# A minibinder for the molybdopterin synthase sulfur carrier subunit

The target was the molybdopterin synthase sulfur carrier subunit from a Myxococcales bacterium.

Target sequence: MVEGRFGVQTPFQTLSSDSRLMGIEVLLFGPLAESFGAECLRMDYVEGMRCADLHAQLHQLRPDLSSLLDSCRWAQNHRFVSLDSLVMRTDELAVIPPVAGG

Starting binder sequence: SEEAVREQIERFKDQLLLLIPGLSDEDVERIEEFIEEHSGEGADEFLDGFRELVEEIIDSLDMSPGDKKTLKSYLRSLVRYYRRKLEKAEAQ

Modelled complex:
């Protein structure tokens, strides 16, 4: 049985030890949340990654959303950040489409 | 636990303060007072009332109706996300 989680996995079934516990949550808003059918995605975390790496992974997963993704800002721990920002495993991340007219 | 619940509510507040431009000090105070008064009511009741308050604040902001609609959509996403976080925090 497979749940609609981004990147990995069966619902709560282990594919490898701890794979579903080692992800990072990325909050989604507006048309992103609607397109994914979820308010957040669990994505794979790799030490040393930057927001740009997650951004590129979203483009690869959903090329049909490329224009929308390019219009979004990234927030890290409730602050807007550049794509160059280093991501820590414990970070709270959000991808925020523009409010003013998209 | 009560500590875990308070942490999640504080994170929700911080995310709203980032997302909603133009909040006055009075608006922030209203949010904080609501949290103090209602944070012990359980996730569904707290979130229903909190959503209503934040929507009222959004409606009072000096921005276009379209921008208000967008912010309300973002608020709905946060409510869905934090409902899960609050339910988990309550069970701890």
């Amino acid at each position: 049985m497979v749940e609609g989680r981004f990147g990995v996995q069966t619902p709560f079934q282990t594919l490898s030890s701890d794979s579903r516990l080692m992800g990072i949550e990325v909050l989604l808003f507006g048309p992103l949340a609607e397109s994914f059918g979820a308010e957040c995605l669990r994505m794979d975390y790799v030490e040393g990654m930057r927001c740009a790496d997650l951004h590129a992974q979203l483009h690869q997963l959903r090329p049909d959303l490329s224009s929308l993704l390019d219009s979004c800002r990234w927030a890290q721990n409730h602050r807007f950040v550049s794509l160059d920002s280093l991501v820590m495993r414990t970070d709270e991340l959000a991808v925020i489409p523009p409010v003013a007219g998209g | 636990s009560e500590e875990a619940v308070r942490e999640q509510i504080e994170r929700f507040k911080d995310q709203l303060l980032l997302l909603i431009p133009g909040l006055s000090d009075e608006d922030v105070e209203r949010i904080e007072e609501f949290i103090e008064e209602h944070s012990g009511e359980g996730a569904d009741e707290f979130l229903d009332g909190f959503r209503e308050l934040v929507e009222e604040i959004i409606d009072s902001l000096d921005m276009s109706p379209g921008d208000k609609k967008t912010l309300k959509s973002y608020l709905r996403s946060l409510v869905r996300y934090y409902r899960r976080k609050l339910e988990k925090a309550e069970a701890q």

All structures and binding outcomes described here were computed by a predictive model, and none was measured experimentally.

## Along the binder's helix 4

The first candidate, p.Arg80Tyr, was inferior to the starting design by the score. In helix 4 of the binder, Arg80 had formed a salt bridge with target Glu39, whereas uncharged tyrosine only rested against it. The binder's Tyr81 also lost its hydrogen bond to target Glu25. Either loss may have mattered, and the starting design remained the baseline.

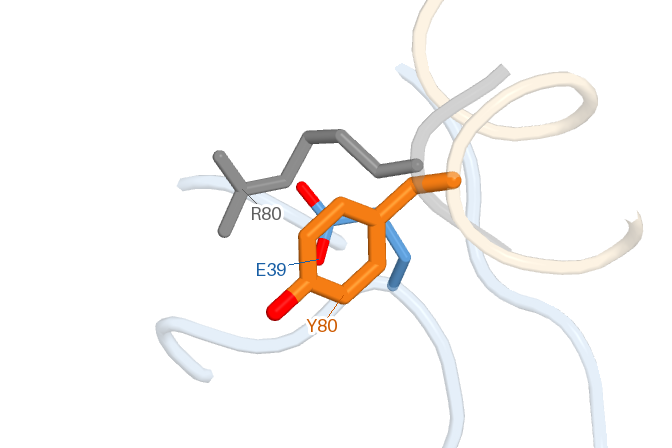
The p.Arg80Tyr mutation beside target Glu39, with the old side chain gray, the new one orange and target residues blue. Throughout, dashed lines are the polar contacts of just the one model drawn; a bond that most other predictions lack is treated as absent in the text.

With p.Asp67Glu + p.Arg80Lys, the modelled interface improved, and this candidate became the baseline. At the target's C-terminal tail, the longer Glu67 kept contact with Val99 and hydrogen-bonded to the backbone of Gly102 instead of Gly101. Lys80 touched target Glu39 without a salt bridge, so that bridge was evidently dispensable here. Neither mutation could be credited separately.

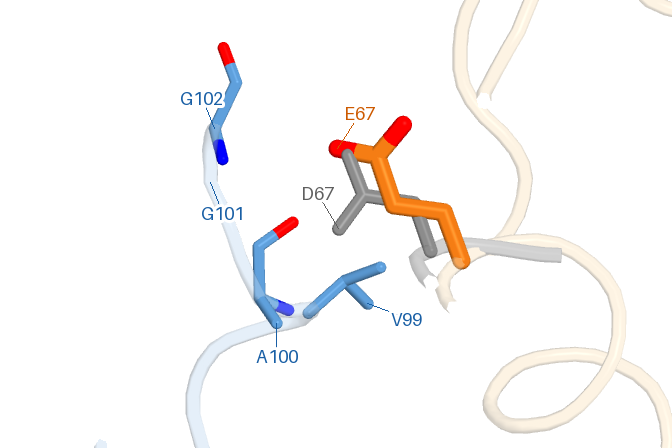
The p.Asp67Glu mutation with target Val99, Ala100, Gly101 and Gly102.

Next, p.Leu71Thr underperformed in silico and was dropped. Both side chains only grazed target Val99, so the contacts offered little explanation. Threonine is more polar than leucine and less suited to a helix, which may have counted against it.

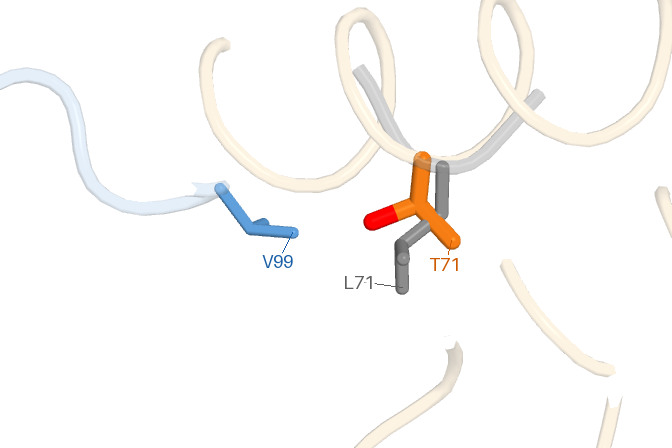
The p.Leu71Thr mutation near target Val99.

The pair p.Glu67Leu + p.Tyr81Trp was far inferior by the score and was rejected. The model could no longer place the binder reliably, leaving no new contacts to interpret. In the baseline, Glu67 had hydrogen-bonded to the target's tail, while Tyr81 had lain against target Leu27 and Cys40 and hydrogen-bonded to Glu25. The mutations removed both the carboxylate and the hydroxyl, but their effects could not be separated.

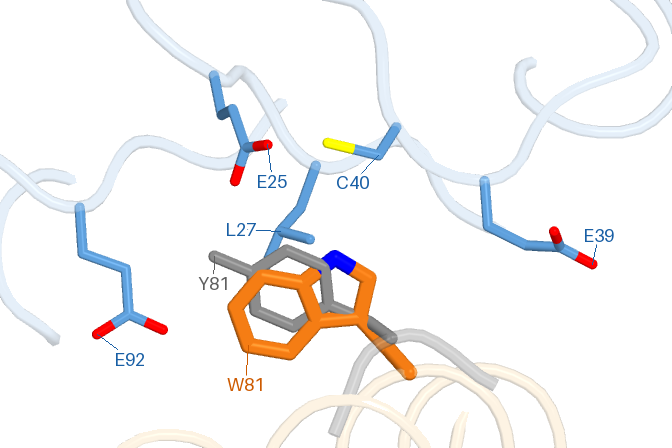
The p.Tyr81Trp mutation with target Glu25, Leu27, Glu39, Cys40 and Glu92.

## Around target Phe29 and His78

In helix 1, p.Asp14Asn + p.Gln15Met outperformed the baseline in silico and replaced it. Asn14 touched target His78, as aspartate had. Met15 kept glutamine's contact with His78 and also reached target Phe29, while the binder's Tyr74 picked up contact with target Val99. Methionine's flexible, nonpolar chain plausibly suited the aromatic ring, although the mutations were not tried separately.

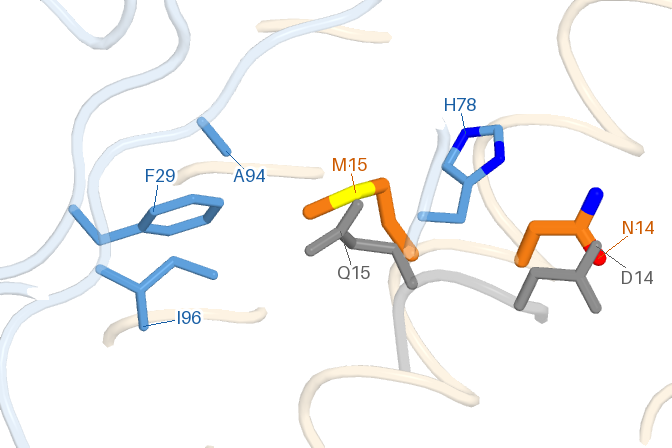
The p.Asp14Asn + p.Gln15Met mutations with target Phe29, His78, Ala94 and Ile96.

The modelled interface improved again with p.Ser77Asn, which was carried forward. This helix 4 residue stayed against target Phe29 and gained a hydrogen bond to the backbone of target Gly30. The longer amide probably reached a polar group in the loop that serine could not.

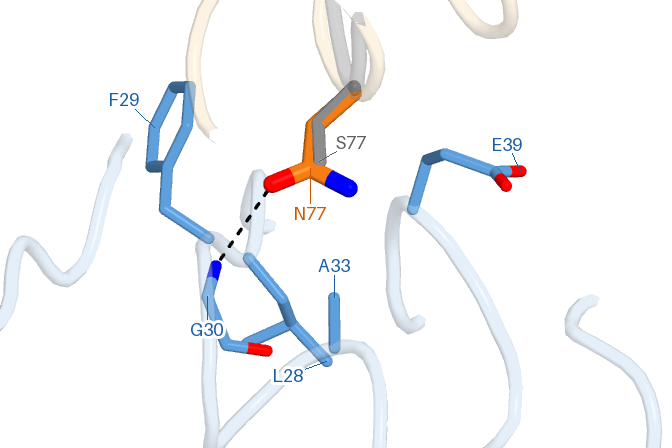
The p.Ser77Asn mutation with target Leu28, Phe29, Gly30, Ala33 and Glu39.

One position along, p.Leu78Trp made the modelled interface deteriorate sharply and was discarded. The binder's Leu78 had lain against target Phe29, and tryptophan touched both Phe29 and Leu27. The added contact did not explain the decline, though the large indole may have been hard to accommodate.

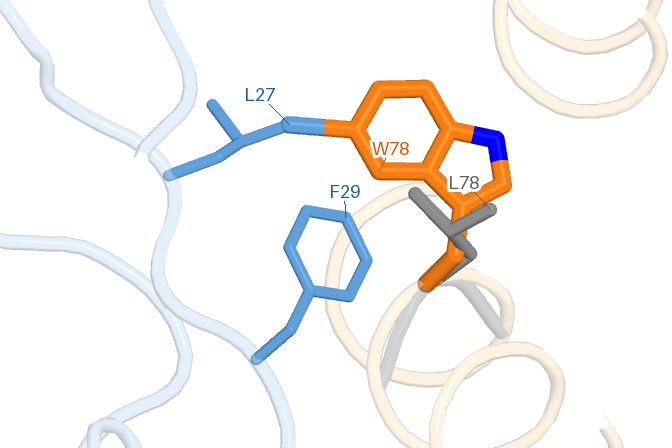
The p.Leu78Trp mutation with target Leu27 and Phe29.

The candidate p.Asn77Lys underperformed heavily in silico, so asparagine stayed. Lysine gave up both the Phe29 contact and the Gly30 hydrogen bond, merely brushing target Glu39. The binder's Tyr74 also lost touch with target Pro97 and Val99. A new salt bridge from Lys80 to target Glu39 apparently could not compensate.

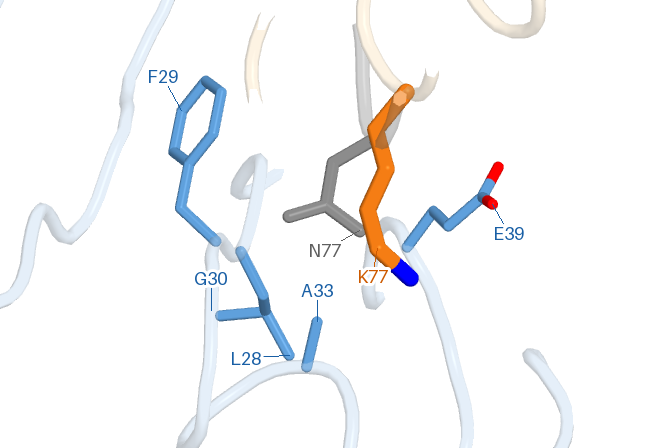
The p.Asn77Lys mutation with target Leu28, Phe29, Gly30, Ala33 and Glu39.

Also far inferior by the score was p.Leu18His + p.Leu71Val, which was set aside. Leu18 in helix 1 had spanned target His78, Arg79 and Phe80. Histidine added a hydrogen bond to the His78 backbone but lost Phe80, and the binder's Met15 lost both its partners. Val71 still touched target Val99. Poorer nonpolar packing along helix 1 was a plausible cause, although valine may have contributed.

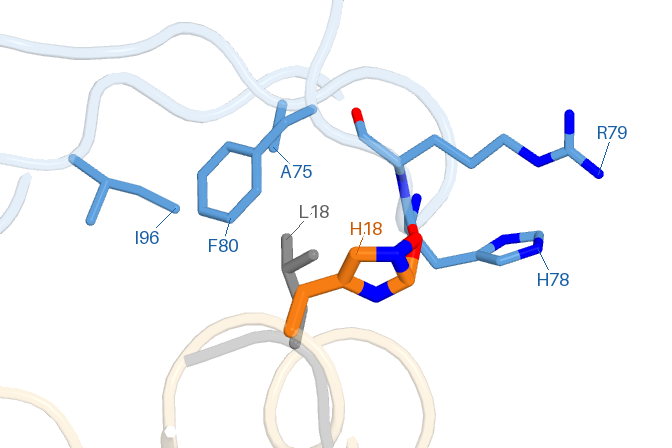
The p.Leu18His mutation with target Ala75, His78, Arg79, Phe80 and Ile96.

With p.Asn14Lys, the modelled interface was essentially unchanged, and the baseline stood. Lysine touched target His78 just as asparagine had, suggesting that this position tolerated different polar side chains.

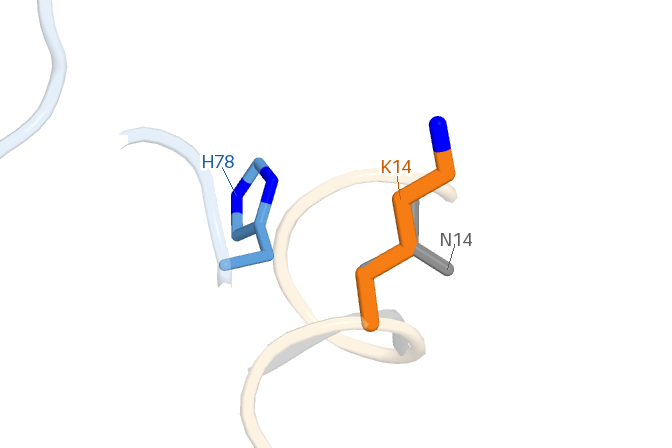
The p.Asn14Lys mutation beside target His78.

## Between the target's Phe29 loop and its tail

The candidate p.Tyr74Phe performed on a par with the baseline in silico and was not adopted. Tyr74 in helix 4 had contacted target Phe29, Gly30, Pro97 and Val99, with a hydrogen bond to the Pro97 backbone. Phenylalanine lost that bond but kept the packing, so the hydroxyl appeared to add little.

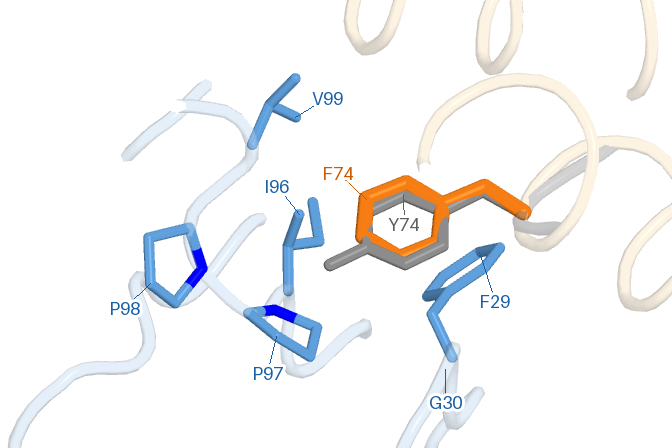
The p.Tyr74Phe mutation with target Phe29, Gly30 and Ile96 through Val99.

At the same position, p.Tyr74Ile caused a large deterioration of the modelled interface and was rejected. Isoleucine reached only target Phe29, and the binder's Arg11 lost its salt bridge to target Glu92. Being hydrophobic was apparently not enough, since a short, branched chain could not span loop and tail as a flat ring did.

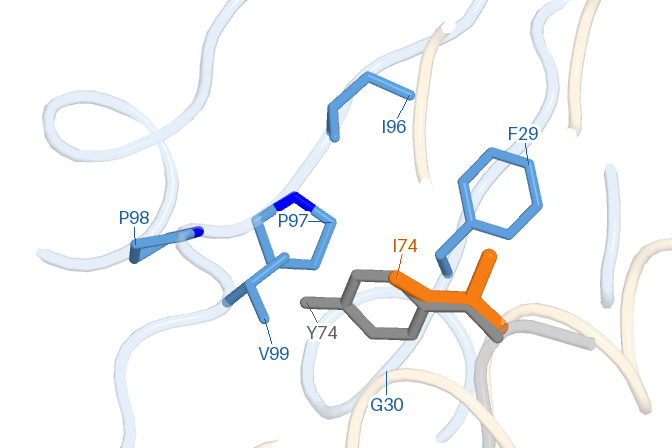
The p.Tyr74Ile mutation with target Phe29, Gly30 and Ile96 through Val99.

The baseline also held against p.Asn77Val, which was inferior by the score. Valine touched target Phe29 and Glu39, but its side chain could not hydrogen-bond to Gly30, and the binder's Tyr74 lost contact with target Pro97. Serine, lysine and valine had all lacked the Gly30 bond and fared worse than asparagine, supporting its importance.

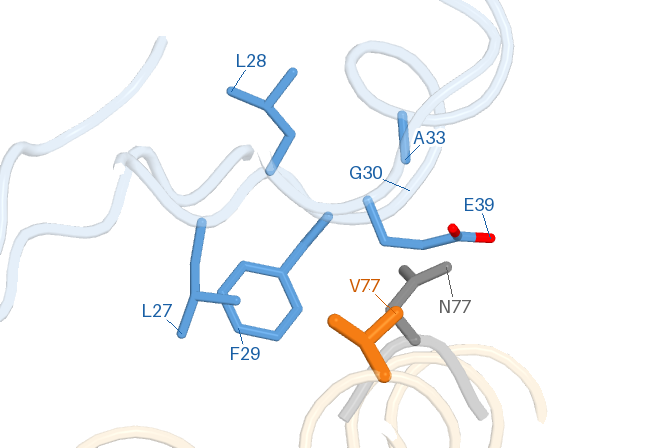
The p.Asn77Val mutation with target Leu27 through Gly30, Ala33 and Glu39.

## Across both binding helices

The combination p.Leu18Asp + p.Tyr74Phe underperformed severely in silico and was dropped. Phe74 still lay between loop and tail, touching target Ile96 in place of Val99. Asp18 kept only target His78, losing Arg79 and Phe80. Because p.Tyr74Phe alone had been neutral, the likely cause was the short, charged aspartate at a site that seemed to need nonpolar bulk.

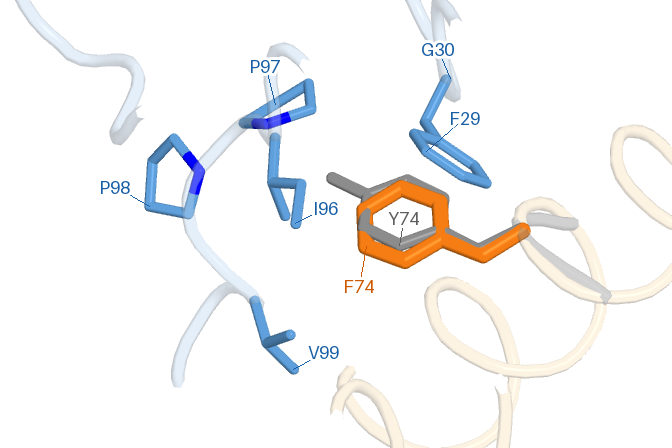
The p.Tyr74Phe mutation with target Phe29, Gly30 and Ile96 through Val99.

With p.Leu18Phe + p.Tyr74Lys, the modelled interface deteriorated, and the baseline was retained. Phe18 kept leucine's partners and added target Ala75 and Ile96, although the binder's Leu19 lost Ile96. Lys74, like isoleucine before it, touched only target Phe29. Losing the ring at position 74 probably hurt, but whether Phe18 helped remained unresolved.

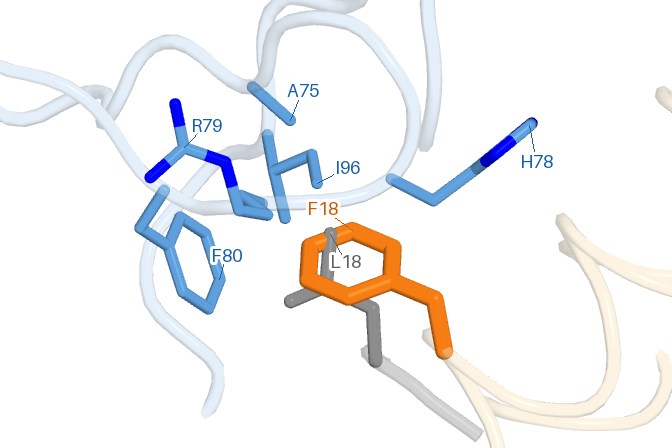
The p.Leu18Phe mutation with target Ala75, His78, Arg79, Phe80 and Ile96.

The candidate p.Arg11Tyr + p.Arg84Tyr was about level by the score and was not kept. The binder's Arg11 and Arg84 had formed salt bridges with target Glu92 and Glu39, respectively, and both bridges disappeared. Tyr11 still touched target His78, while Tyr84 met target Pro11 and Phe12. The binder's Tyr81 gained contact with Phe12 and a hydrogen bond to Glu92. The new interactions may have offset the lost ones.

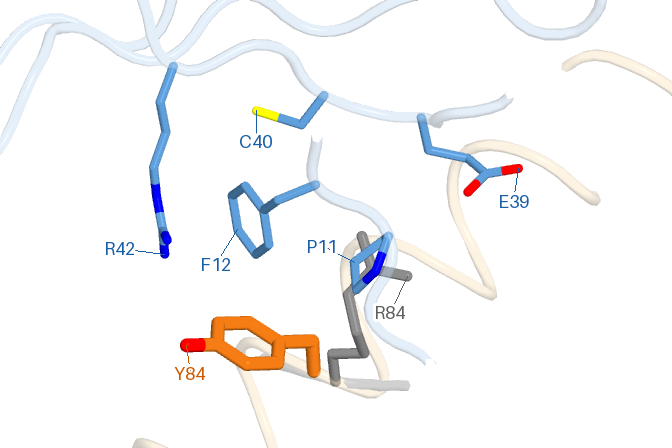
The p.Arg84Tyr mutation with target Pro11, Phe12, Glu39, Cys40 and Arg42.

The pair p.Leu19Phe + p.Tyr74Val proved far inferior in silico and was rejected. Leu19 in helix 1 had touched target Phe29 and Ile96, whereas phenylalanine made no consistent contact with the target. Val74 reached only Phe29, echoing isoleucine. Both mutations gave up nonpolar packing, so either or both could have been responsible.

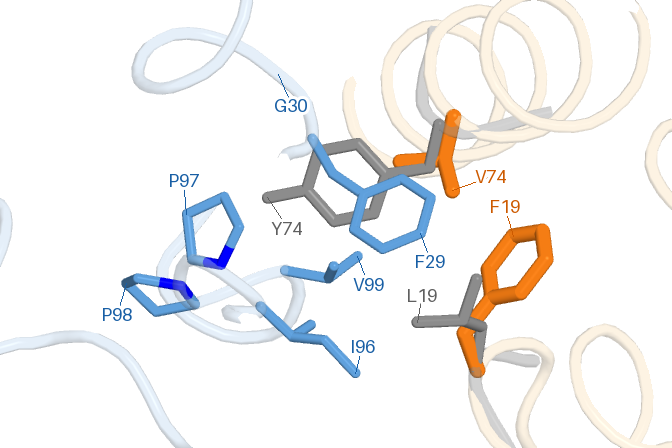
The p.Leu19Phe + p.Tyr74Val mutations with target Phe29, Gly30 and Ile96 through Val99.

## The whole interface

The best design carried p.Asp14Asn + p.Gln15Met + p.Asp67Glu + p.Ser77Asn + p.Arg80Lys. It far outperformed the starting design in silico, and its interface was predicted with confidence.

Final binder sequence: SEEAVREQIERFKNMLLLLIPGLSDEDVERIEEFIEEHSGEGADEFLDGFRELVEEIIDSLDMSPGEKKTLKSYLRNLVKYYRRKLEKAEAQ

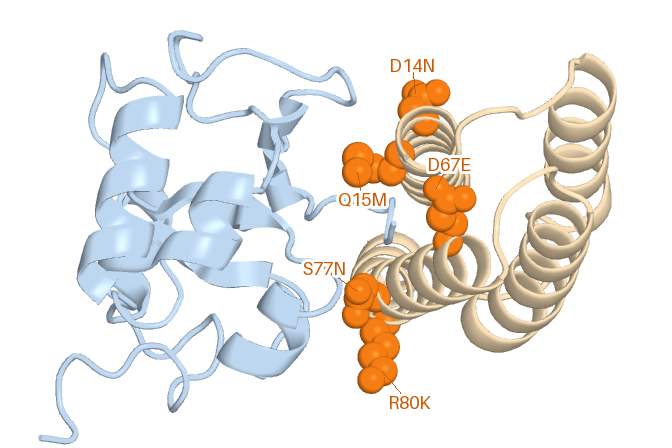
The final complex, with the target pale blue, the binder pale orange and side chains that differ from the start shown as orange spheres.

The predictions favored a largely nonpolar cluster around target Phe29, built from the binder's Met15, Leu19, Tyr74 and Leu78. Position 74 did best with an aromatic ring, tyrosine or phenylalanine, reaching across to the target's tail. Position 77 favored asparagine, with its hydrogen bond to the target's Gly30 backbone. Leucine served well at position 18, against target His78 through Phe80, and at position 71, beside target Val99.

At the edges, the favored design kept Glu67 at the target's tail, Lys80 by target Glu39, and Tyr81 against target Leu27 and Cys40 with a hydrogen bond to Glu25. Position 14 accepted asparagine or lysine, and the salt bridges from positions 11 and 84 appeared replaceable.

The predictions argued against nonaromatic residues at binder position 74, lysine or valine at 77, tryptophan at 78, threonine at 71 and tyrosine at 80. On evidence from paired mutations only, they also discouraged polar or charged residues at 18, and changing Glu67 and Tyr81 together.